# A nanobody on the helical face of a Nif11 domain

The surface covered by this nanobody was built mostly from helices, with aromatic and methionine side chains lying among polar and charged ones. It belonged to a Nif11 domain-containing protein from Desulfovibrionaceae.

Target sequence: MSIDDALAYMKRMREDPAFRTQVQALHDGDDQDAAWAFVKEQGYEFNFSEFLQAQQEDMESLTLATPQ

Starting nanobody: QVQLVESGGGSVQAGGSLRLSCAASGSTENILSMGWFRQAPGKEREGVAALLRRSGRTYYADSVKGRFTVSLDNAKNTVYLQMNSLKPEDTALYYCAAWVIYSDDDESSGFLFYWGQGTQVTVSA

All structures and binding outcomes described here were computed, not measured. Residues are numbered sequentially along each chain, without an antibody numbering scheme.

In the starting model, the binder's CDR3 met the target's Tyr9, Met13, His27, Trp36, Phe48 and Phe51, while CDR1 and CDR2 reached the helix bearing Gln55, Met59 and Glu60. Every edit was made in the binder, and each variant was compared with the parent sequence, the best design up to that point.

## Leu112Tyr

The predicted effect of Leu112Tyr, in CDR3, was strongly negative. The leucine had rested against the target's His27, and with tyrosine no reliable binding pose emerged. The longer, rigid side chain may not have fitted there.

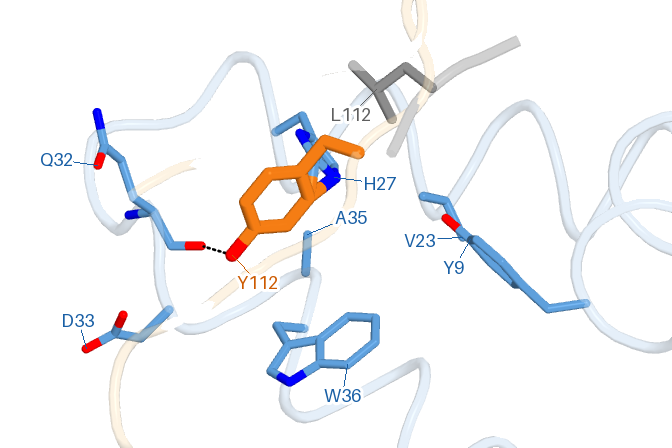
Leu112Tyr near the target's Val23, His27 and Trp36, with the old side chain gray, the new one orange and target residues blue. Dashes in these pictures mark polar contacts in a single prediction; the text counts only contacts that most of the models share.

## Asp104Tyr/Ser109Arg

This CDR3 pair came out ahead in the prediction and entered the parent sequence. Position 104 had no consistent target contact before or after. Ser109 had grazed the target's Trp36, and arginine also brushed Asp33. Removing a negative charge and adding a positive one could suit this acidic neighborhood, but such faint contacts explained little, and neither edit was tested alone.

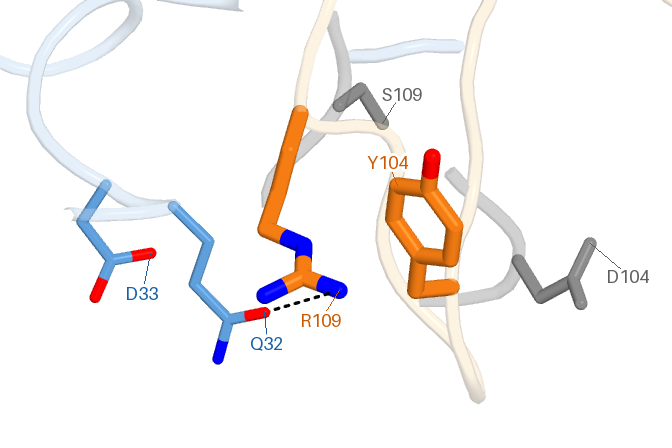
Asp104Tyr/Ser109Arg with the target's Gln32 and Asp33.

## Phe111Leu

Phe111Leu was inferior by the score. In CDR3, Phe111 had sat among the target's Tyr9, Trp36, Phe46, Phe48 and Phe51, with a backbone hydrogen bond to Tyr9. Leucine kept that bond but lost the packing against Tyr9 and Trp36, although the binder's Leu32 picked up Phe48. The smaller side chain probably underfilled this aromatic pocket.

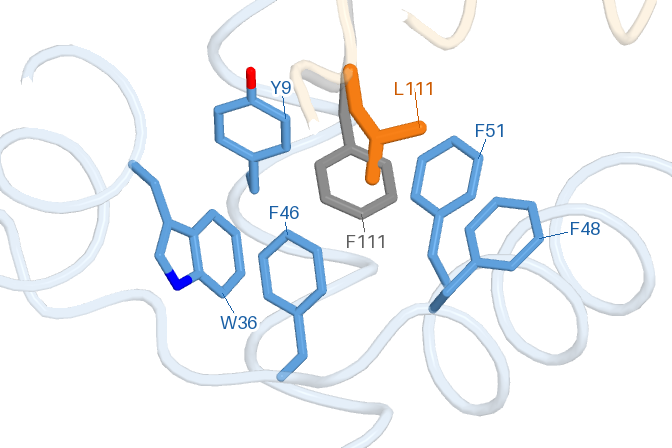
Phe111Leu among the target's Tyr9, Trp36, Phe46, Phe48 and Phe51.

## Phe111Asp

Phe111Asp fell far behind in the prediction. Where phenylalanine had engaged the target's aromatic cluster, aspartate gave no dependable pose. A short, charged group would leave the pocket largely empty and be costly to strip of water.

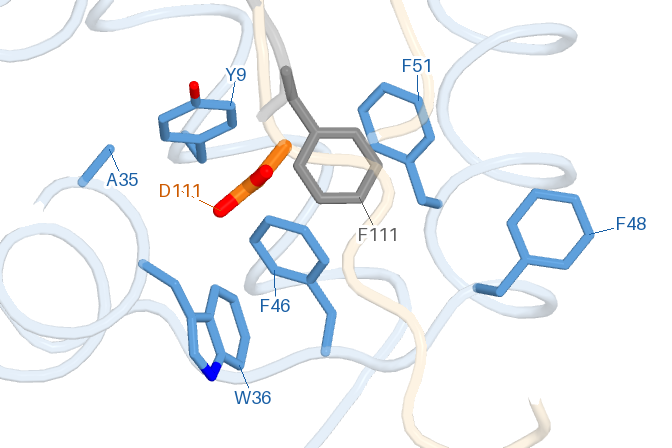
Phe111Asp with the target's Tyr9, Trp36, Phe46, Phe48 and Phe51.

## Leu52Ile

The predicted effect of Leu52Ile, in CDR2, was about neutral, and the parent sequence stayed as it was. Leucine had touched the target's Gln55 and Met59, whereas isoleucine touched only Met59. Hydrophobic contact with the methionine appeared to be enough.

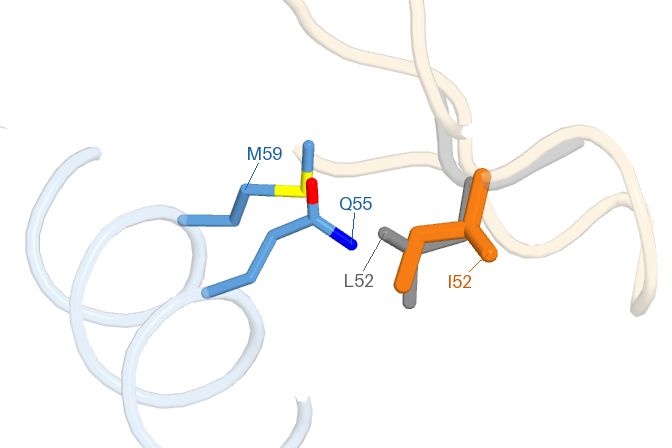
Leu52Ile beside the target's Gln55 and Met59.

## Arg109Leu/Tyr114Gly

By the score, this CDR3 variant was greatly inferior. Arg109 had lightly touched the target's Asp33 and Trp36, and Tyr114 had lain against Gln24. The variant could not be placed with confidence. Loss of the charge, loss of the ring or glycine's added flexibility could each have contributed.

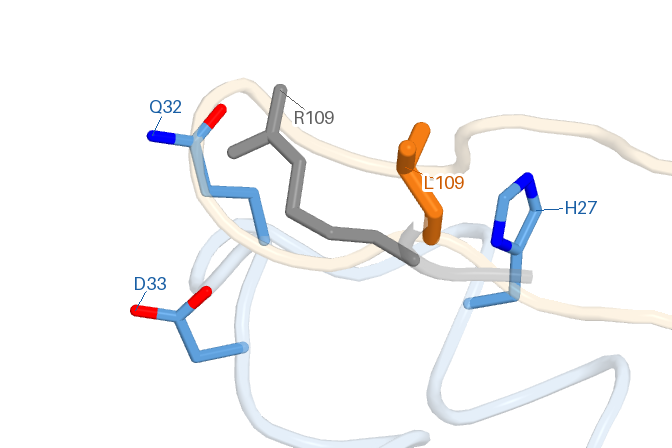
Arg109Leu near the target's His27, Gln32 and Asp33, with the variant overlaid on the earlier pose.

## Phe111Trp

Phe111Trp had a large negative predicted effect. Tryptophan retained the backbone hydrogen bond to the target's Tyr9 and the contacts with Trp36, Phe46, Phe48 and Phe51, losing only the packing against Tyr9. That small change hardly accounted for the drop, though the double ring may have been too bulky to seat comfortably.

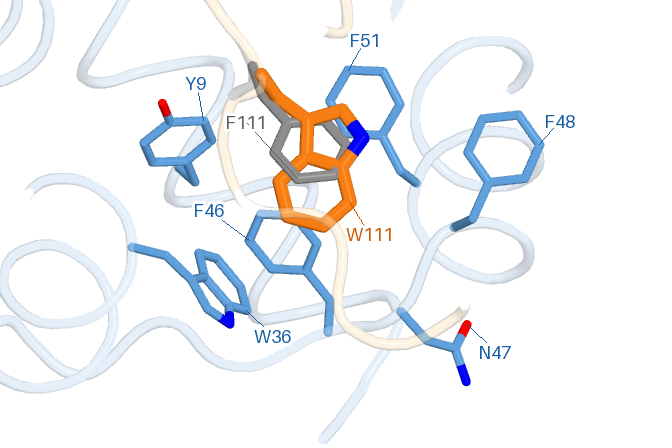
Phe111Trp among the target's Tyr9, Trp36, Phe46, Phe48 and Phe51.

## Ser33Tyr/Tyr102Phe

The prediction put Ser33Tyr/Tyr102Phe far behind. Ser33 in CDR1 had hydrogen-bonded to the target's Gln55, and Tyr102 in CDR3 had leaned on His27. No convincing pose remained. Crowding by a ring in place of a small serine was a plausible cause, but could not be separated from the loss of the hydroxyl at 102.

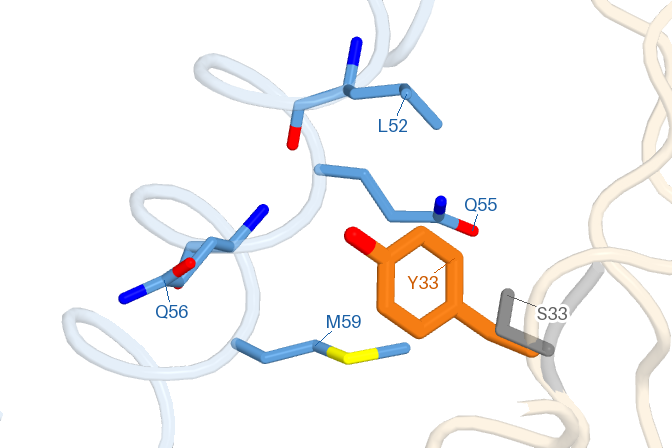
Ser33Tyr near the target's Leu52, Gln55 and Met59, with the variant overlaid on the earlier pose.

## Leu52Gly/Phe111Val

Leu52Gly/Phe111Val proved much inferior by the score. Glycine gave up the target's Gln55 and only skimmed Met59. Valine preserved the backbone hydrogen bond to Tyr9 but, of the pocket's rings, packed against Phe51 alone. The binder's Arg109 gained contact with Phe48, which apparently could not offset thinner packing at both sites.

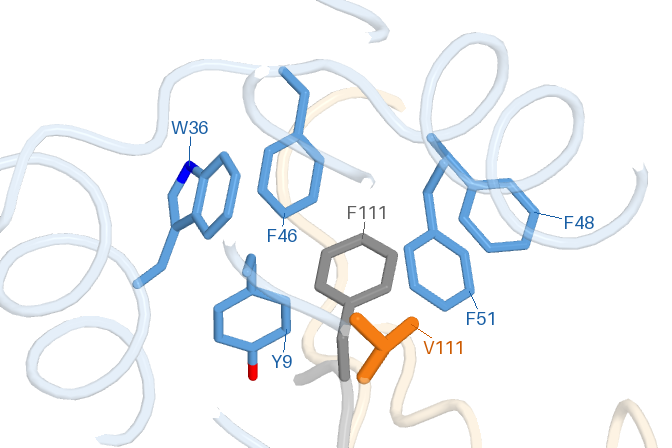
Phe111Val with the target's Tyr9, Trp36, Phe46, Phe48 and Phe51.

## Ser33His/Tyr59Lys

For Ser33His/Tyr59Lys, the predicted effect was sharply negative. Histidine touched the target's Gln55 without serine's hydrogen bond. In CDR2, lysine kept tyrosine's contacts with the target's Met59 and Glu60 and added Leu62, but formed no salt bridge. Elsewhere in the binder, Arg54 reached Phe48 and Leu52 left Gln55. The added contacts seemingly did not repay the lost hydrogen bond or aromatic surface.

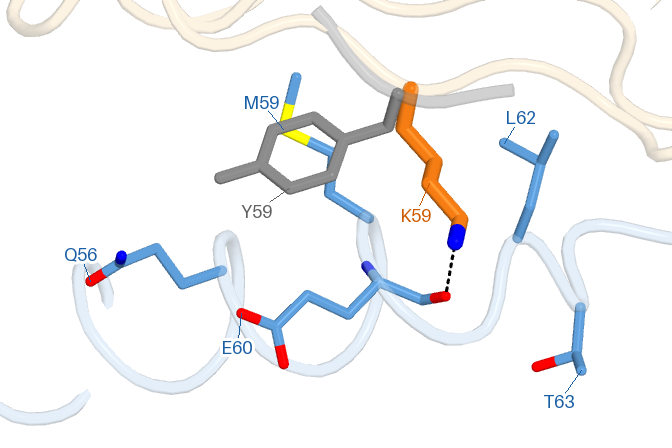
Tyr59Lys beside the target's Met59, Glu60 and Leu62.

## Leu32Glu/Phe113Asp

This variant came out far behind in the prediction. Leu32 in CDR1 had covered the target's Phe51, and Phe113 in CDR3 had lain across Met13 and Arg14. With both made acidic, the pose became uncertain. Although Arg14 offered an opposite charge, these sites probably depended on nonpolar contact.

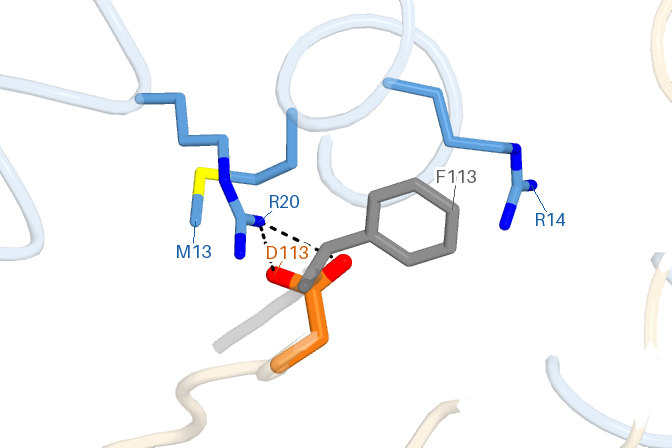
Phe113Asp near the target's Met13, Arg14 and Arg20.

## Phe111Tyr

The predicted effect of Phe111Tyr was positive, and the edit joined the parent sequence. Tyrosine kept all of phenylalanine's contacts and added a hydrogen bond to the backbone of the target's Phe48. The binder's Leu32 also gained Phe48, as it had with Phe111Leu. A six-membered ring seemed to match the pocket, with the hydroxyl plausibly finding a polar partner at its edge.

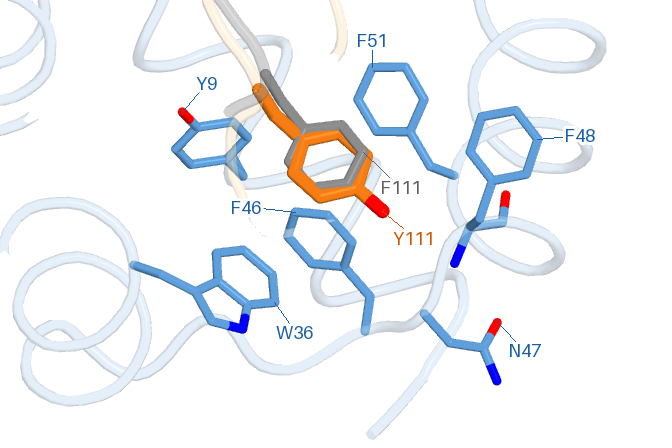
Phe111Tyr among the target's Tyr9, Trp36, Phe46, Phe48 and Phe51.

## Tyr111Glu/Phe113Tyr

Tyr111Glu/Phe113Tyr was far inferior by the score. Tyr111 had filled the aromatic pocket and Phe113 had met the target's Met13 and Arg14, but the variant yielded no trustworthy pose. Given the result with aspartate, the charge at 111 was the likelier cause, leaving the effect of tyrosine at 113 unknown.

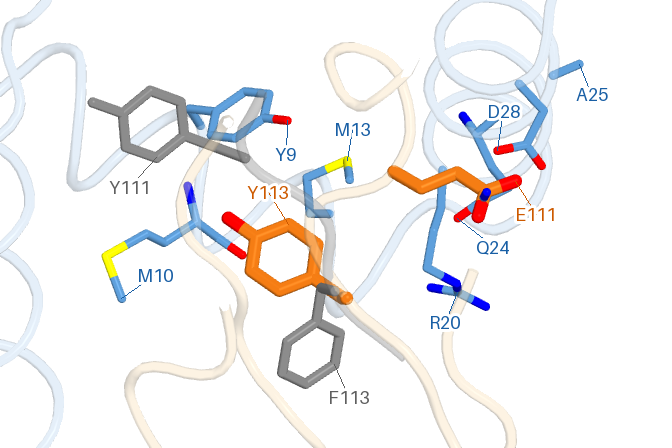
Tyr111Glu/Phe113Tyr with the target's Tyr9, Met10, Met13 and Arg20, the variant overlaid on the earlier pose.

## Leu52Phe/Arg109Phe

Leu52Phe/Arg109Phe trailed by a wide margin in the prediction. In the parent sequence, Arg109 by now formed a salt bridge with the target's Asp33 and packed against Trp36, while the binder's Leu52 met Gln55 and Met59. The variant had no well-defined pose. Phenylalanine could not form that salt bridge, and a ring at 52 may have crowded the helix.

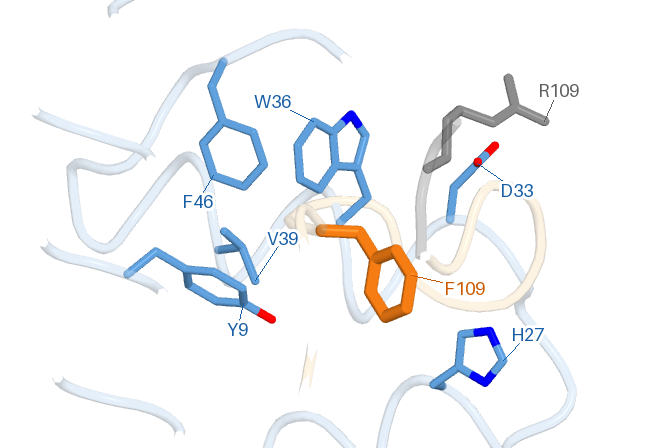
Arg109Phe near the target's His27, Asp33 and Trp36, with the variant overlaid on the earlier pose.

## Leu112Ile

Leu112Ile had a strongly negative predicted effect. Leucine had contacted the target's Val23 and His27, and isoleucine held only His27. Packing also disappeared between the binder's Leu32 and the target's Leu52, and between the binder's Ile101 and Ser108 and the target's Phe51 and Phe48, respectively. Since the two side chains are isomers, branching closer to the backbone may have shifted the loop.

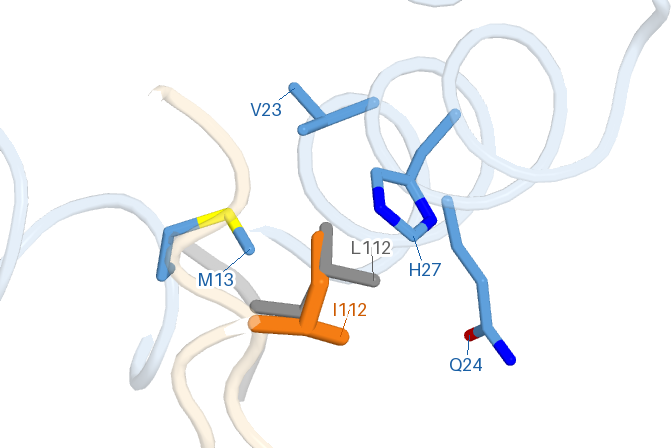
Leu112Ile with the target's Met13, Val23, Gln24 and His27.

## Arg57His/Leu112Glu

By the score, Arg57His/Leu112Glu was markedly inferior. Arg57 in CDR2 had formed a salt bridge with the target's Glu60, and Leu112 had nestled against Val23 and His27. No credible pose was found. Histidine is shorter and usually uncharged, and glutamate is a poor partner for valine, so either edit could have been responsible.

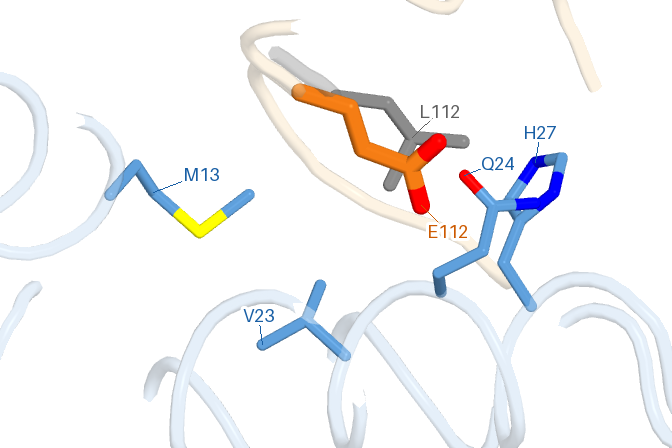
Leu112Glu near the target's Val23, Gln24 and His27, with the variant overlaid on the earlier pose.

## Leu52Ile/Ser108Pro

Leu52Ile/Ser108Pro was superior by the score and was carried forward. Isoleucine again kept the target's Met59 and released Gln55, while proline in CDR3 touched Phe48 as serine had. The binder's Gln1 gained packing against Gln24, but Leu32 lost Phe48 and Tyr111 lost its hydrogen bond to that residue. These contacts did not explain the gain. Leu52Ile had been neutral in an earlier background, which hinted that proline helped, perhaps by stiffening the loop, but Ser108Pro was never tested alone.

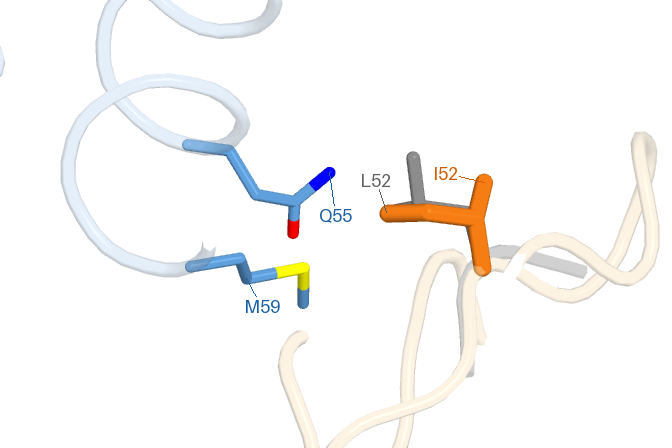
Leu52Ile beside the target's Gln55 and Met59.

## The resulting design

The best design carried Leu52Ile/Asp104Tyr/Ser108Pro/Ser109Arg/Phe111Tyr. It came out far ahead of the starting nanobody in the prediction, with a confidently modelled interface.

Final nanobody: QVQLVESGGGSVQAGGSLRLSCAASGSTENILSMGWFRQAPGKEREGVAALIRRSGRTYYADSVKGRFTVSLDNAKNTVYLQMNSLKPEDTALYYCAAWVIYSYDDEPRGYLFYWGQGTQVTVSA

In this model the binder's Tyr104, at first without a partner, hydrogen-bonded to the target's His27 and packed against His27 and Gln32. Arg109 kept its salt bridge with Asp33, whereas the one from Arg57 to Glu60 no longer appeared.

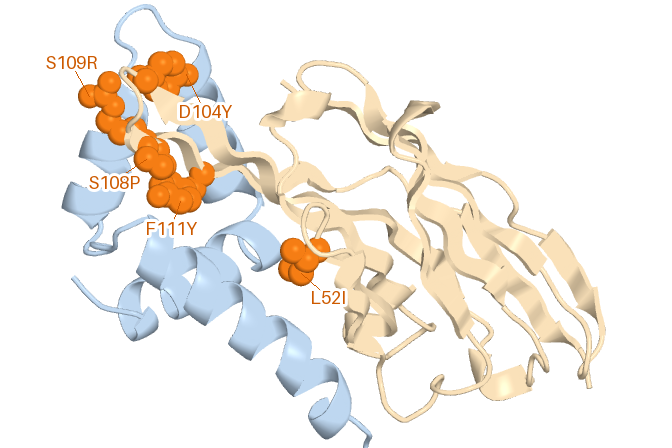
The final complex, with the target pale blue, the binder pale orange and side chains that differ from the start as orange spheres.

## What the predictions favored on this target

The predictions favored a six-membered aromatic ring at binder position 111, tyrosine ahead of phenylalanine, in the pocket formed by the target's Tyr9, Trp36, Phe46, Phe48 and Phe51. Leucine, tryptophan and aspartate all fared worse. At 112 they favored leucine against the target's Val23 and His27, where even isoleucine was a poor substitute. At 52, either leucine or isoleucine served against the target's Met59.

Paired edits gave less certain support to Arg109 opposite the target's Asp33, Tyr104 beside His27, Pro108 against Phe48 and a small hydrogen-bonding Ser33 at Gln55. They also suggested keeping the binder's Leu32, Tyr59, Phe113 and Tyr114 as hydrophobic or aromatic cover. The binder's Trp99, Ile101 and Trp115 contributed packing but were never varied.

The changes to avoid, by these predictions, were acidic residues at nonpolar contacts, truncation of packing side chains, and extra bulk or altered branching at closely fitted sites.